# Designing a nanobody against an Ottowia DUF2190 family protein

The most distinctive residue of this site was also its smallest: a glycine, one of two in a row in a loop of the target. With no side chain in the way, a binder can approach its backbone closely. The target was a DUF2190 family protein from an unclassified Ottowia, possibly a single domain of it, and the binder was a 119-residue nanobody.

Target sequence: MSALIPTVAHRGARNAATIELLDDGPGQAAIHLYESAGGALLAVRKLKKPCGILNAAGQIALQQADEDDLIAAGGDAAHGELVSASGVSVGEGSVTDGAGSGVFKLVSGTTLIAGGVLRLVEPALLG

Starting nanobody: QVQLVESGGGLVQAGGTLKLSCAASGSTFIFAREAWYRQAPGKQRELVASISSAGGTYYADSVKGRFTISKDNAENTLYLRMNSLKPEDTAVYYCKADTVIDGKPGEYWGQGTQVTVSS

Here is the predicted structure of the unmutated complex.
Amino acid sequence: MSALIPTVAHRGARNAATIELLDDGPGQAAIHLYESAGGALLAVRKLKKPCGILNAAGQIALQQADEDDLIAAGGDAAHGELVSASGVSVGEGSVTDGAGSGVFKLVSGTTLIAGGVLRLVEPALLG
Amino acid sequence: QVQLVESGGGLVQAGGTLKLSCAASGSTFIFAREAWYRQAPGKQRELVASISSAGGTYYADSVKGRFTISKDNAENTLYLRMNSLKPEDTAVYYCKADTVIDGKPGEYWGQGTQVTVSS
């Protein structure tokens, strides 16, 4: 059984809808970082509004907020969740440092220290 | 002020069933994630199951296929249905709610309810 192979235009249309979903609400979209897929919430990385722009390949390039985010609890982050401006979970994926293959890649590695700075490696691409 | 209150624990024979409840009061905002943890005597507290605001669920390997987490949003109550209970499931079970307020993560815990599974 073959899967449908989307064109760049189709990928862009889906990803534009994803951006609209993420930005829909009074707040900002964010990435919630967890110890594991079902584990404790460690940190939040806020995104701008709009939370992303489409690149030439139709992918979302996430736009990280300028302000630093507070790491509330130290720990090892392994799982991330993309959350809309209204607090709704949109998608999830693995977390690694910049050398890894995670969906979300952290500049300073995955061991989070309370009060430290949290940033994704750019470009942070989805889709 | 959020309060989480667990109920439904007790003594049950191996192979039995229990349903735990966690009633949340004092808040109208959506939790980022809700979860059940447990702590057996002499052991670290461990995650049992969690549910996201979108209804996605996660289970520890030791309970998959036997336990079911669910949420009743109208009653603001989190549940854990535990089937095929084993002596190894004996622990205090805690309800947890994760919050994000103004971009800051936070958490609330219940006081716990004892589950004892006899052989």

Every structure and binding effect described here was a computer prediction, and none was measured. Numbering runs sequentially along each chain and follows no antibody scheme.

In the starting model, the binder's framework residue Leu47 and CDR2 residues Ser50 and Tyr58 surrounded that glycine, target Gly38. Arg33 in CDR1 reached target Tyr34 and Ala37. From CDR3, Asp98, Val100 and Pro105 lay across a patch formed by target His32, Leu41, Val44 and Ala72.

Each round edited the best design so far, called the template, and was compared with it. All edited positions belonged to the binder.

## Round 1: serine in place of Arg33 and Tyr58, tryptophan in place of Pro105

These edits were predicted to destabilize the complex severely. In the template, Arg33 packed against target Tyr34 and hydrogen-bonded to the Ala37 backbone, Tyr58 covered target Gly38, and Pro105 rested on target Leu41, Val44 and Ala72. The variant could not be placed reliably. Serine may have been too short and tryptophan too bulky, but their effects could not be separated.

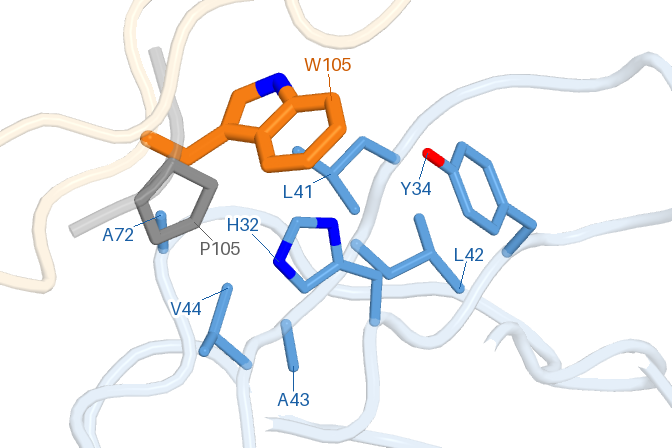
Tryptophan in place of Pro105, laid onto the template's pose near target Leu41, Val44 and Ala72, with the old side chain gray, the new one orange and target residues blue. Only one of the repeated predictions is pictured each time, with dashes for its possible hydrogen bonds; only those that persist from model to model count as bonds in the text.

## Round 2: tyrosine in place of Arg33, glutamine in place of Tyr58, asparagine in place of Asp98

The combination was predicted to diminish binding sharply. It removed the arginine at target Tyr34 and Ala37, the ring over target Gly38 and the negative charge beside target Leu41. No dependable binding mode emerged, and any of these losses could have contributed.

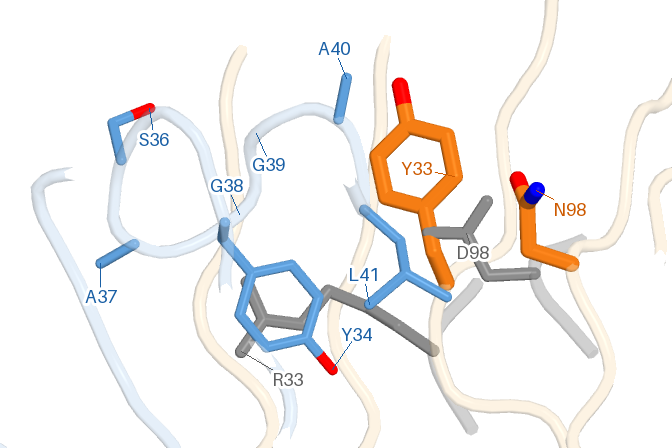
Tyrosine in place of Arg33 and asparagine in place of Asp98, with target Tyr34, Ala37 and Leu41.

## Round 3: glycine in place of Asp98

This single edit was predicted to be highly deleterious. Asp98 had packed against target Leu41, and without its side chain the model found no trustworthy pose. Glycine also frees the backbone, so it may have loosened CDR3 as well as removing a contact.

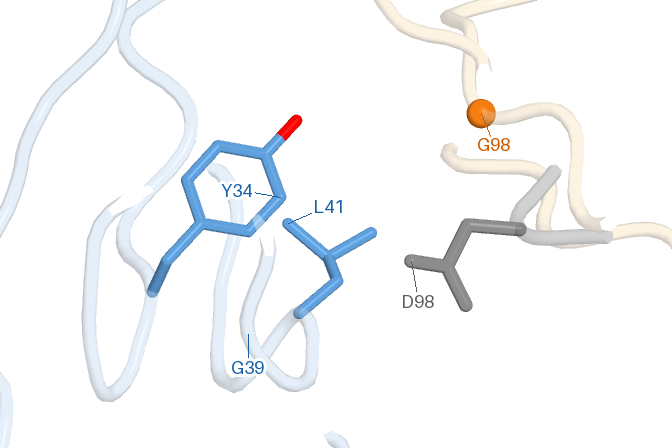
Glycine in place of Asp98, near target Tyr34, Gly39 and Leu41.

## Round 4: threonine in place of Gly56

Threonine was predicted to stabilize the complex, and the variant became the template. Neither residue touched the target consistently, so contacts did not explain the gain. The branched side chain may have restricted the motion of CDR2.

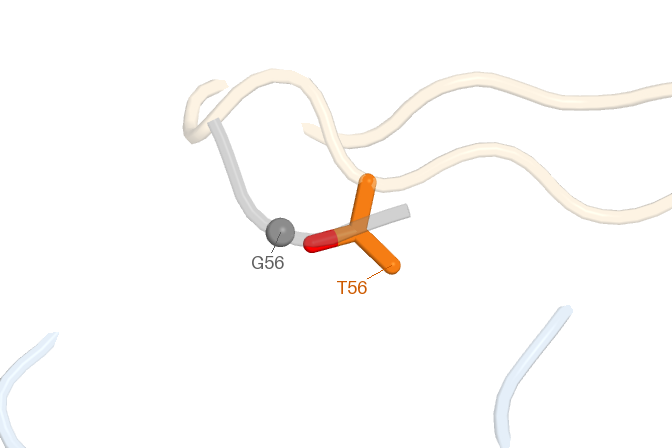
Threonine in place of Gly56, with no target residue close enough to draw.

## Round 5: phenylalanine in place of Gly103

The edit was predicted to be neutral and was not kept. Gly103 had only grazed target Val44 and Lys46, whereas the ring packed against both and reached target Gln28 and Ala30. Meanwhile, the binder's Pro105 lost its contact with target Val44, which may have offset the added packing.

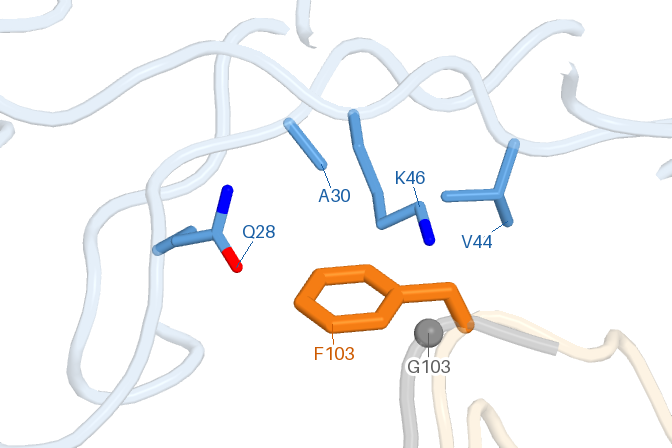
Phenylalanine in place of Gly103, with target Gln28, Ala30, Val44 and Lys46.

## Round 6: threonine in place of Lys104

This CDR3 edit was predicted to diminish binding and was dropped. Neither lysine nor threonine made a lasting contact with the target, which left the loss unexplained.

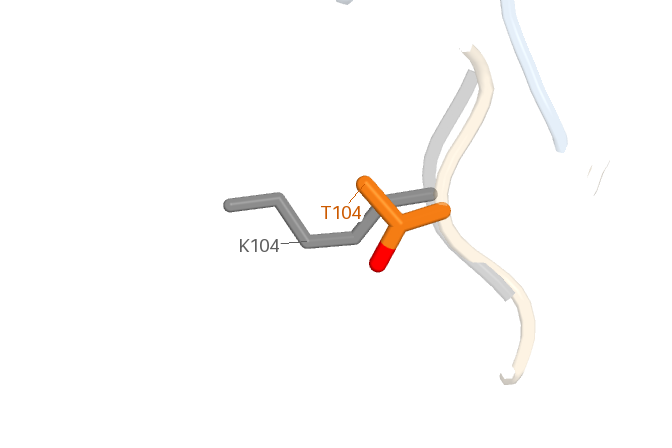
Threonine in place of Lys104, too far from the target for any of its residues to appear.

## Round 7: tyrosine in place of Arg33 and Asp98

The two tyrosines were predicted to destabilize the complex greatly. In the current template, Arg33 packed on target Tyr34 and hydrogen-bonded to the backbone of Ala37 and Gly39. Asp98 both packed on target Leu41 and bonded to its backbone. The variant's position was uncertain. Large, rigid rings probably could not reproduce these closely spaced polar contacts.

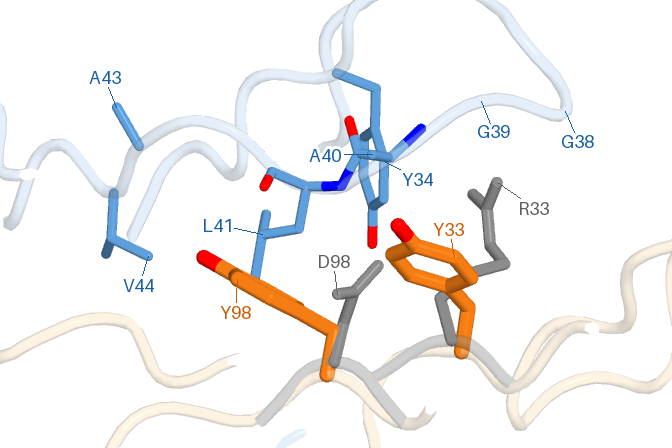
Tyrosine in place of Arg33 and Asp98, laid onto the template's pose beside target Tyr34, Gly39 and Leu41.

## Round 8: leucine in place of Arg33, alanine in place of Ser50, arginine in place of Tyr58

Together these were predicted to be strongly deleterious. All three original residues had engaged the target's glycine loop: Arg33 bonded to the Ala37 and Gly39 backbone, Ser50 bonded to that of Gly38, and Tyr58 lay against Ala37 and Gly38. Leucine and alanine side chains cannot form hydrogen bonds, which may partly explain why no convincing complex was modelled.

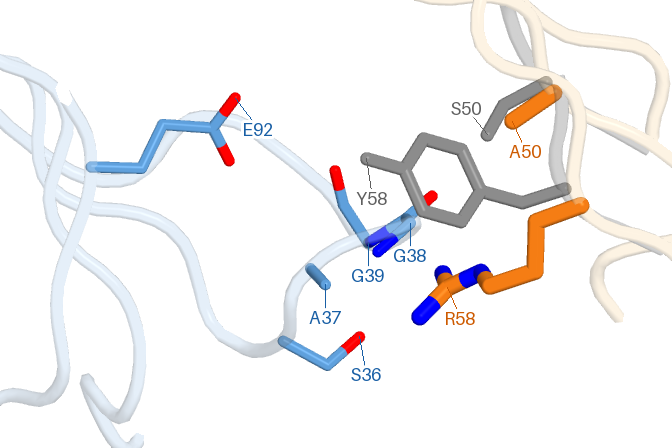
Arginine in place of Tyr58 and alanine in place of Ser50, laid onto the template's pose near target Ala37, Gly38 and Glu92.

## Round 9: isoleucine in place of Phe31

Isoleucine was predicted to boost binding and was carried forward. Position 31 had no persistent target contact before or after, but its CDR1 neighbor Ile30 now packed against target Gly87. The smaller side chain may have let CDR1 settle closer to the target.

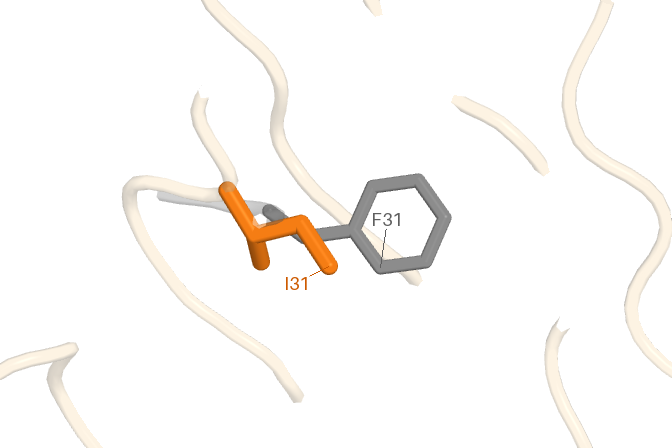
Isoleucine in place of Phe31, with no target residue in range.

## Round 10: histidine in place of Arg33, proline in place of Ser50, serine in place of Tyr58

This set was predicted to diminish binding drastically. The template's hydrogen bonds to target Ala37, Gly38 and Gly39 and its ring over the loop gave way to an unreliable pose. Histidine lacks arginine's reach, proline has no hydroxyl and fits poorly in strands, and serine covers little surface. No single edit could be blamed.

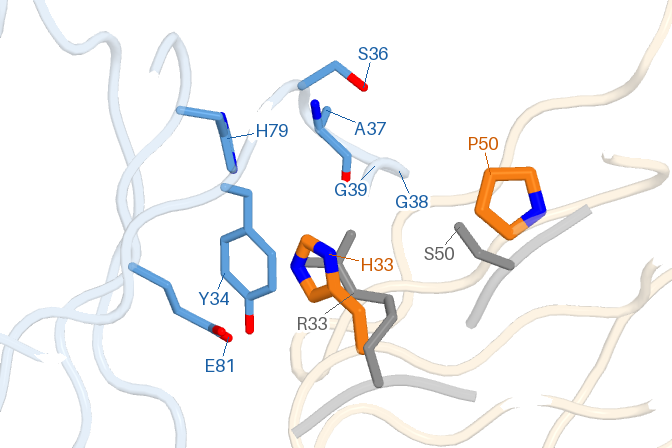
Histidine in place of Arg33 and proline in place of Ser50, with target Tyr34, Ala37, Gly38 and Gly39.

## Round 11: phenylalanine in place of Gly103

On the template carrying Ile31, this edit was again predicted to be neutral and was set aside. The ring replaced a glancing contact with packing on target Gln28, Ala30, Val44 and Lys46, and the binder's Pro105 gained target Ala72. However, the binder's Ile30 left target Gly87, so gains in one loop may have been balanced by a loss in another.

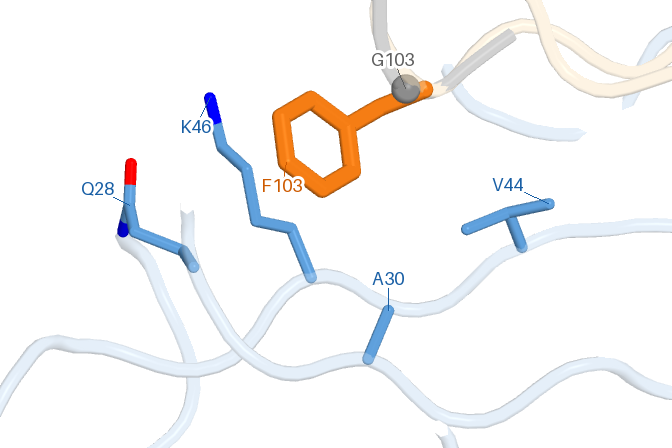
Phenylalanine in place of Gly103, beside target Gln28, Ala30, Val44 and Lys46.

## Round 12: leucine in place of Tyr58, glutamine in place of Gly103

The pair was predicted to destabilize the complex markedly, and the variant had no well-defined pose. Tyr58 had covered target Ala37 and Gly38, while Gly103 had hardly met target Val44 and Lys46. Since position 103 had already accepted a large residue, the loss of the flat tyrosine ring was the likelier cause, although neither edit was tested alone.

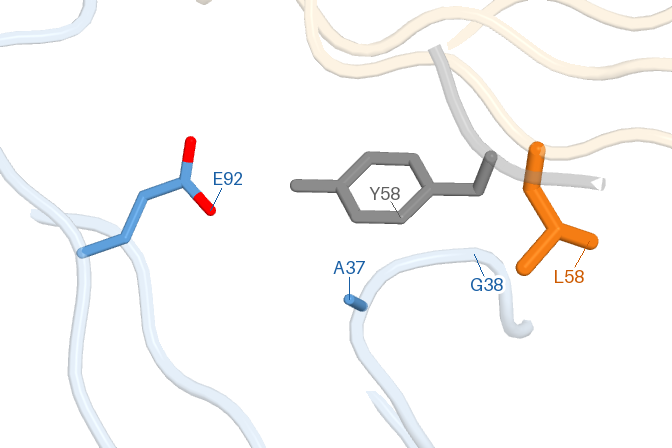
Leucine in place of Tyr58, near target Ala37, Gly38 and Glu92.

## Round 13: lysine in place of Arg33

This conservative edit was predicted to be deleterious, and arginine stayed. Lysine kept the packing on target Tyr34 and the hydrogen bonds to the Ala37 and Gly39 backbone, so the contacts alone did not account for the decline. Arginine's flat guanidinium group, with several hydrogen-bond donors, may have made the same contacts with better geometry.

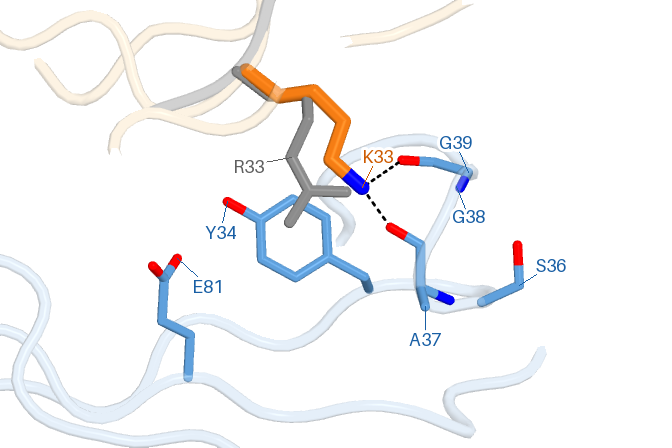
Lysine in place of Arg33, with target Tyr34, Ala37, Gly39 and Glu81.

## Round 14: asparagine in place of Ser52, threonine in place of Lys104

These edits were predicted to be beneficial, and both entered the template. Ser52 had made no regular contact, but the longer asparagine hydrogen-bonded to target Glu81. Elsewhere in the binder, Arg33 gained a salt bridge to Glu81, Ser53 bonded to the target's Gly87 backbone, and Leu47 regained its packing on target Gly38.

Position 104 remained clear of the target. Threonine there had been unfavorable alone on an earlier template, so asparagine was the more plausible source of the gain, though it was never isolated.

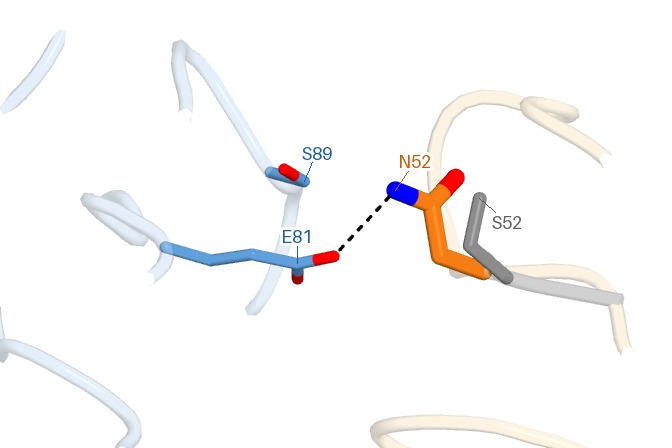
Asparagine in place of Ser52, with target Glu81 and Ser89.

## Round 15: aspartate in place of Gly55, phenylalanine in place of Gly103

This pairing was predicted to diminish binding substantially. Phe103 made its familiar contacts with target Gln28, Ala30, Val44 and Lys46, and position 55 had no steady partner as either residue. Yet the binder's Ser50 and Asp98 lost their hydrogen bonds to the backbone of target Gly38 and Leu41. Phe103 alone had been neutral twice, which suggested, without proving, that aspartate had disturbed the CDR2 turn.

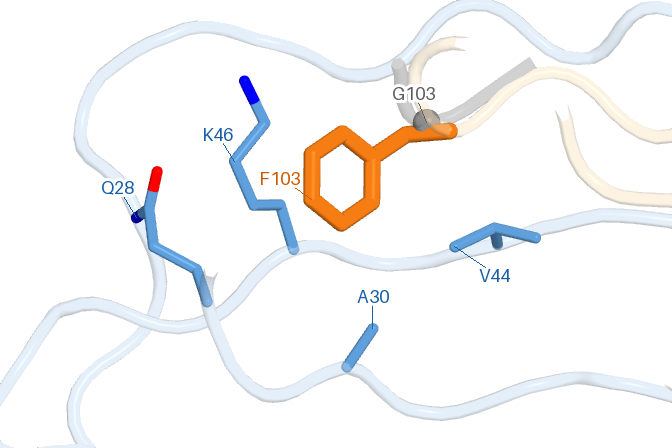
Phenylalanine in place of Gly103 in this variant, with target Gln28, Ala30, Val44 and Lys46.

## Round 16: serine in place of Phe29, glutamate in place of Ile101, phenylalanine in place of Gly103

The three edits were predicted to boost binding and were all retained. Where glycine had barely reached the target, Phe103 packed on target Ala30, Val44 and Lys46, this time without Gln28. Positions 29 and 101 turned from hydrophobic to polar, with no stable target contact in either form. Given the ring's earlier neutral results, the gain could not be credited to it alone.

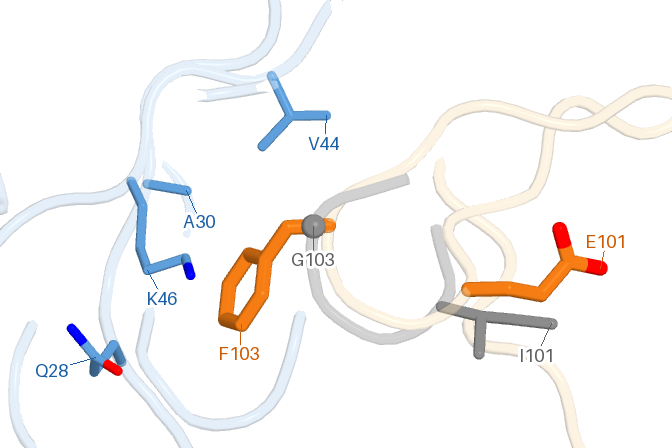
Phenylalanine in place of Gly103 and glutamate in place of Ile101, with target Ala30, Val44 and Lys46.

## Round 17: phenylalanine in place of Tyr58

Removing the hydroxyl was predicted to destabilize the complex, so tyrosine was kept. Phenylalanine still packed on target Gly38 and added Ala37, but the binder's Ser50 and Asp98 lost their bonds to the backbone of target Gly38 and Leu41. The hydroxyl had no identified bond to the target and may have helped indirectly, by positioning the ring.

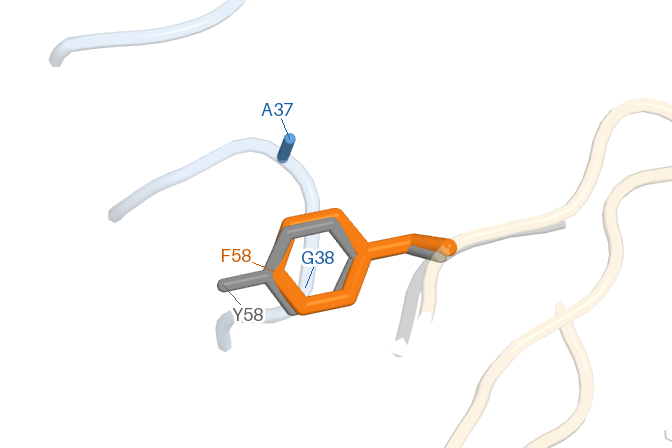
Phenylalanine in place of Tyr58, beside target Ala37 and Gly38.

## The resulting design

The best design overall came from round 16. It carried Ser29, Ile31, Asn52, Thr56, Glu101, Phe103 and Thr104, and was predicted to bind far better than the starting nanobody, with a confidently modelled interface.

Final nanobody: QVQLVESGGGLVQAGGTLKLSCAASGSTSIIAREAWYRQAPGKQRELVASINSAGTTYYADSVKGRFTISKDNAENTLYLRMNSLKPEDTAVYYCKADTVEDFTPGEYWGQGTQVTVSS

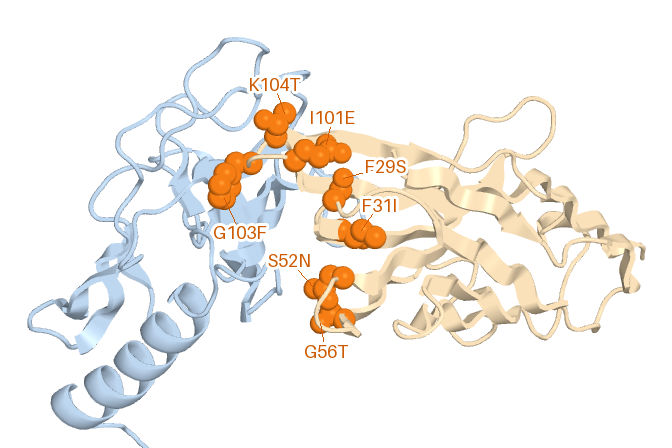
The final complex, with the target pale blue, the binder pale orange and the side chains that differ from the start as orange spheres.

## What this target wanted from a binder

The predictions favored a binder that satisfied the target's exposed backbone. Arginine at binder position 33 bonded to target Ala37 and Gly39, packed on Tyr34 and Gly38, and paired with Glu81, and even lysine fell short. Target Gly38 was held by a small hydroxyl side chain at 50, leucine at 47 and tyrosine at 58. Aspartate at 98 engaged target Leu41, and every variant lacking it fared much worse.

Around this core, the preferred design placed an amide, Asn52, against target Glu81, while the binder's small Ser53 and Ala54 met the loop bearing target Gly87 and Ser89. Nonpolar Val100, Phe103 and Pro105 covered the strand surface around target Val44, although the ring brought no predicted gain by itself. Thr56 and Ile31 each helped without steady contact of their own.

The predictions argued against replacing the binder's Arg33, Tyr58 or Asp98. Variants that altered Ser50, Gly55 or Pro105 also did poorly, though always alongside other edits. Extra packing was a poor guide when it came at the cost of the hydrogen bonds to target Gly38 and Leu41.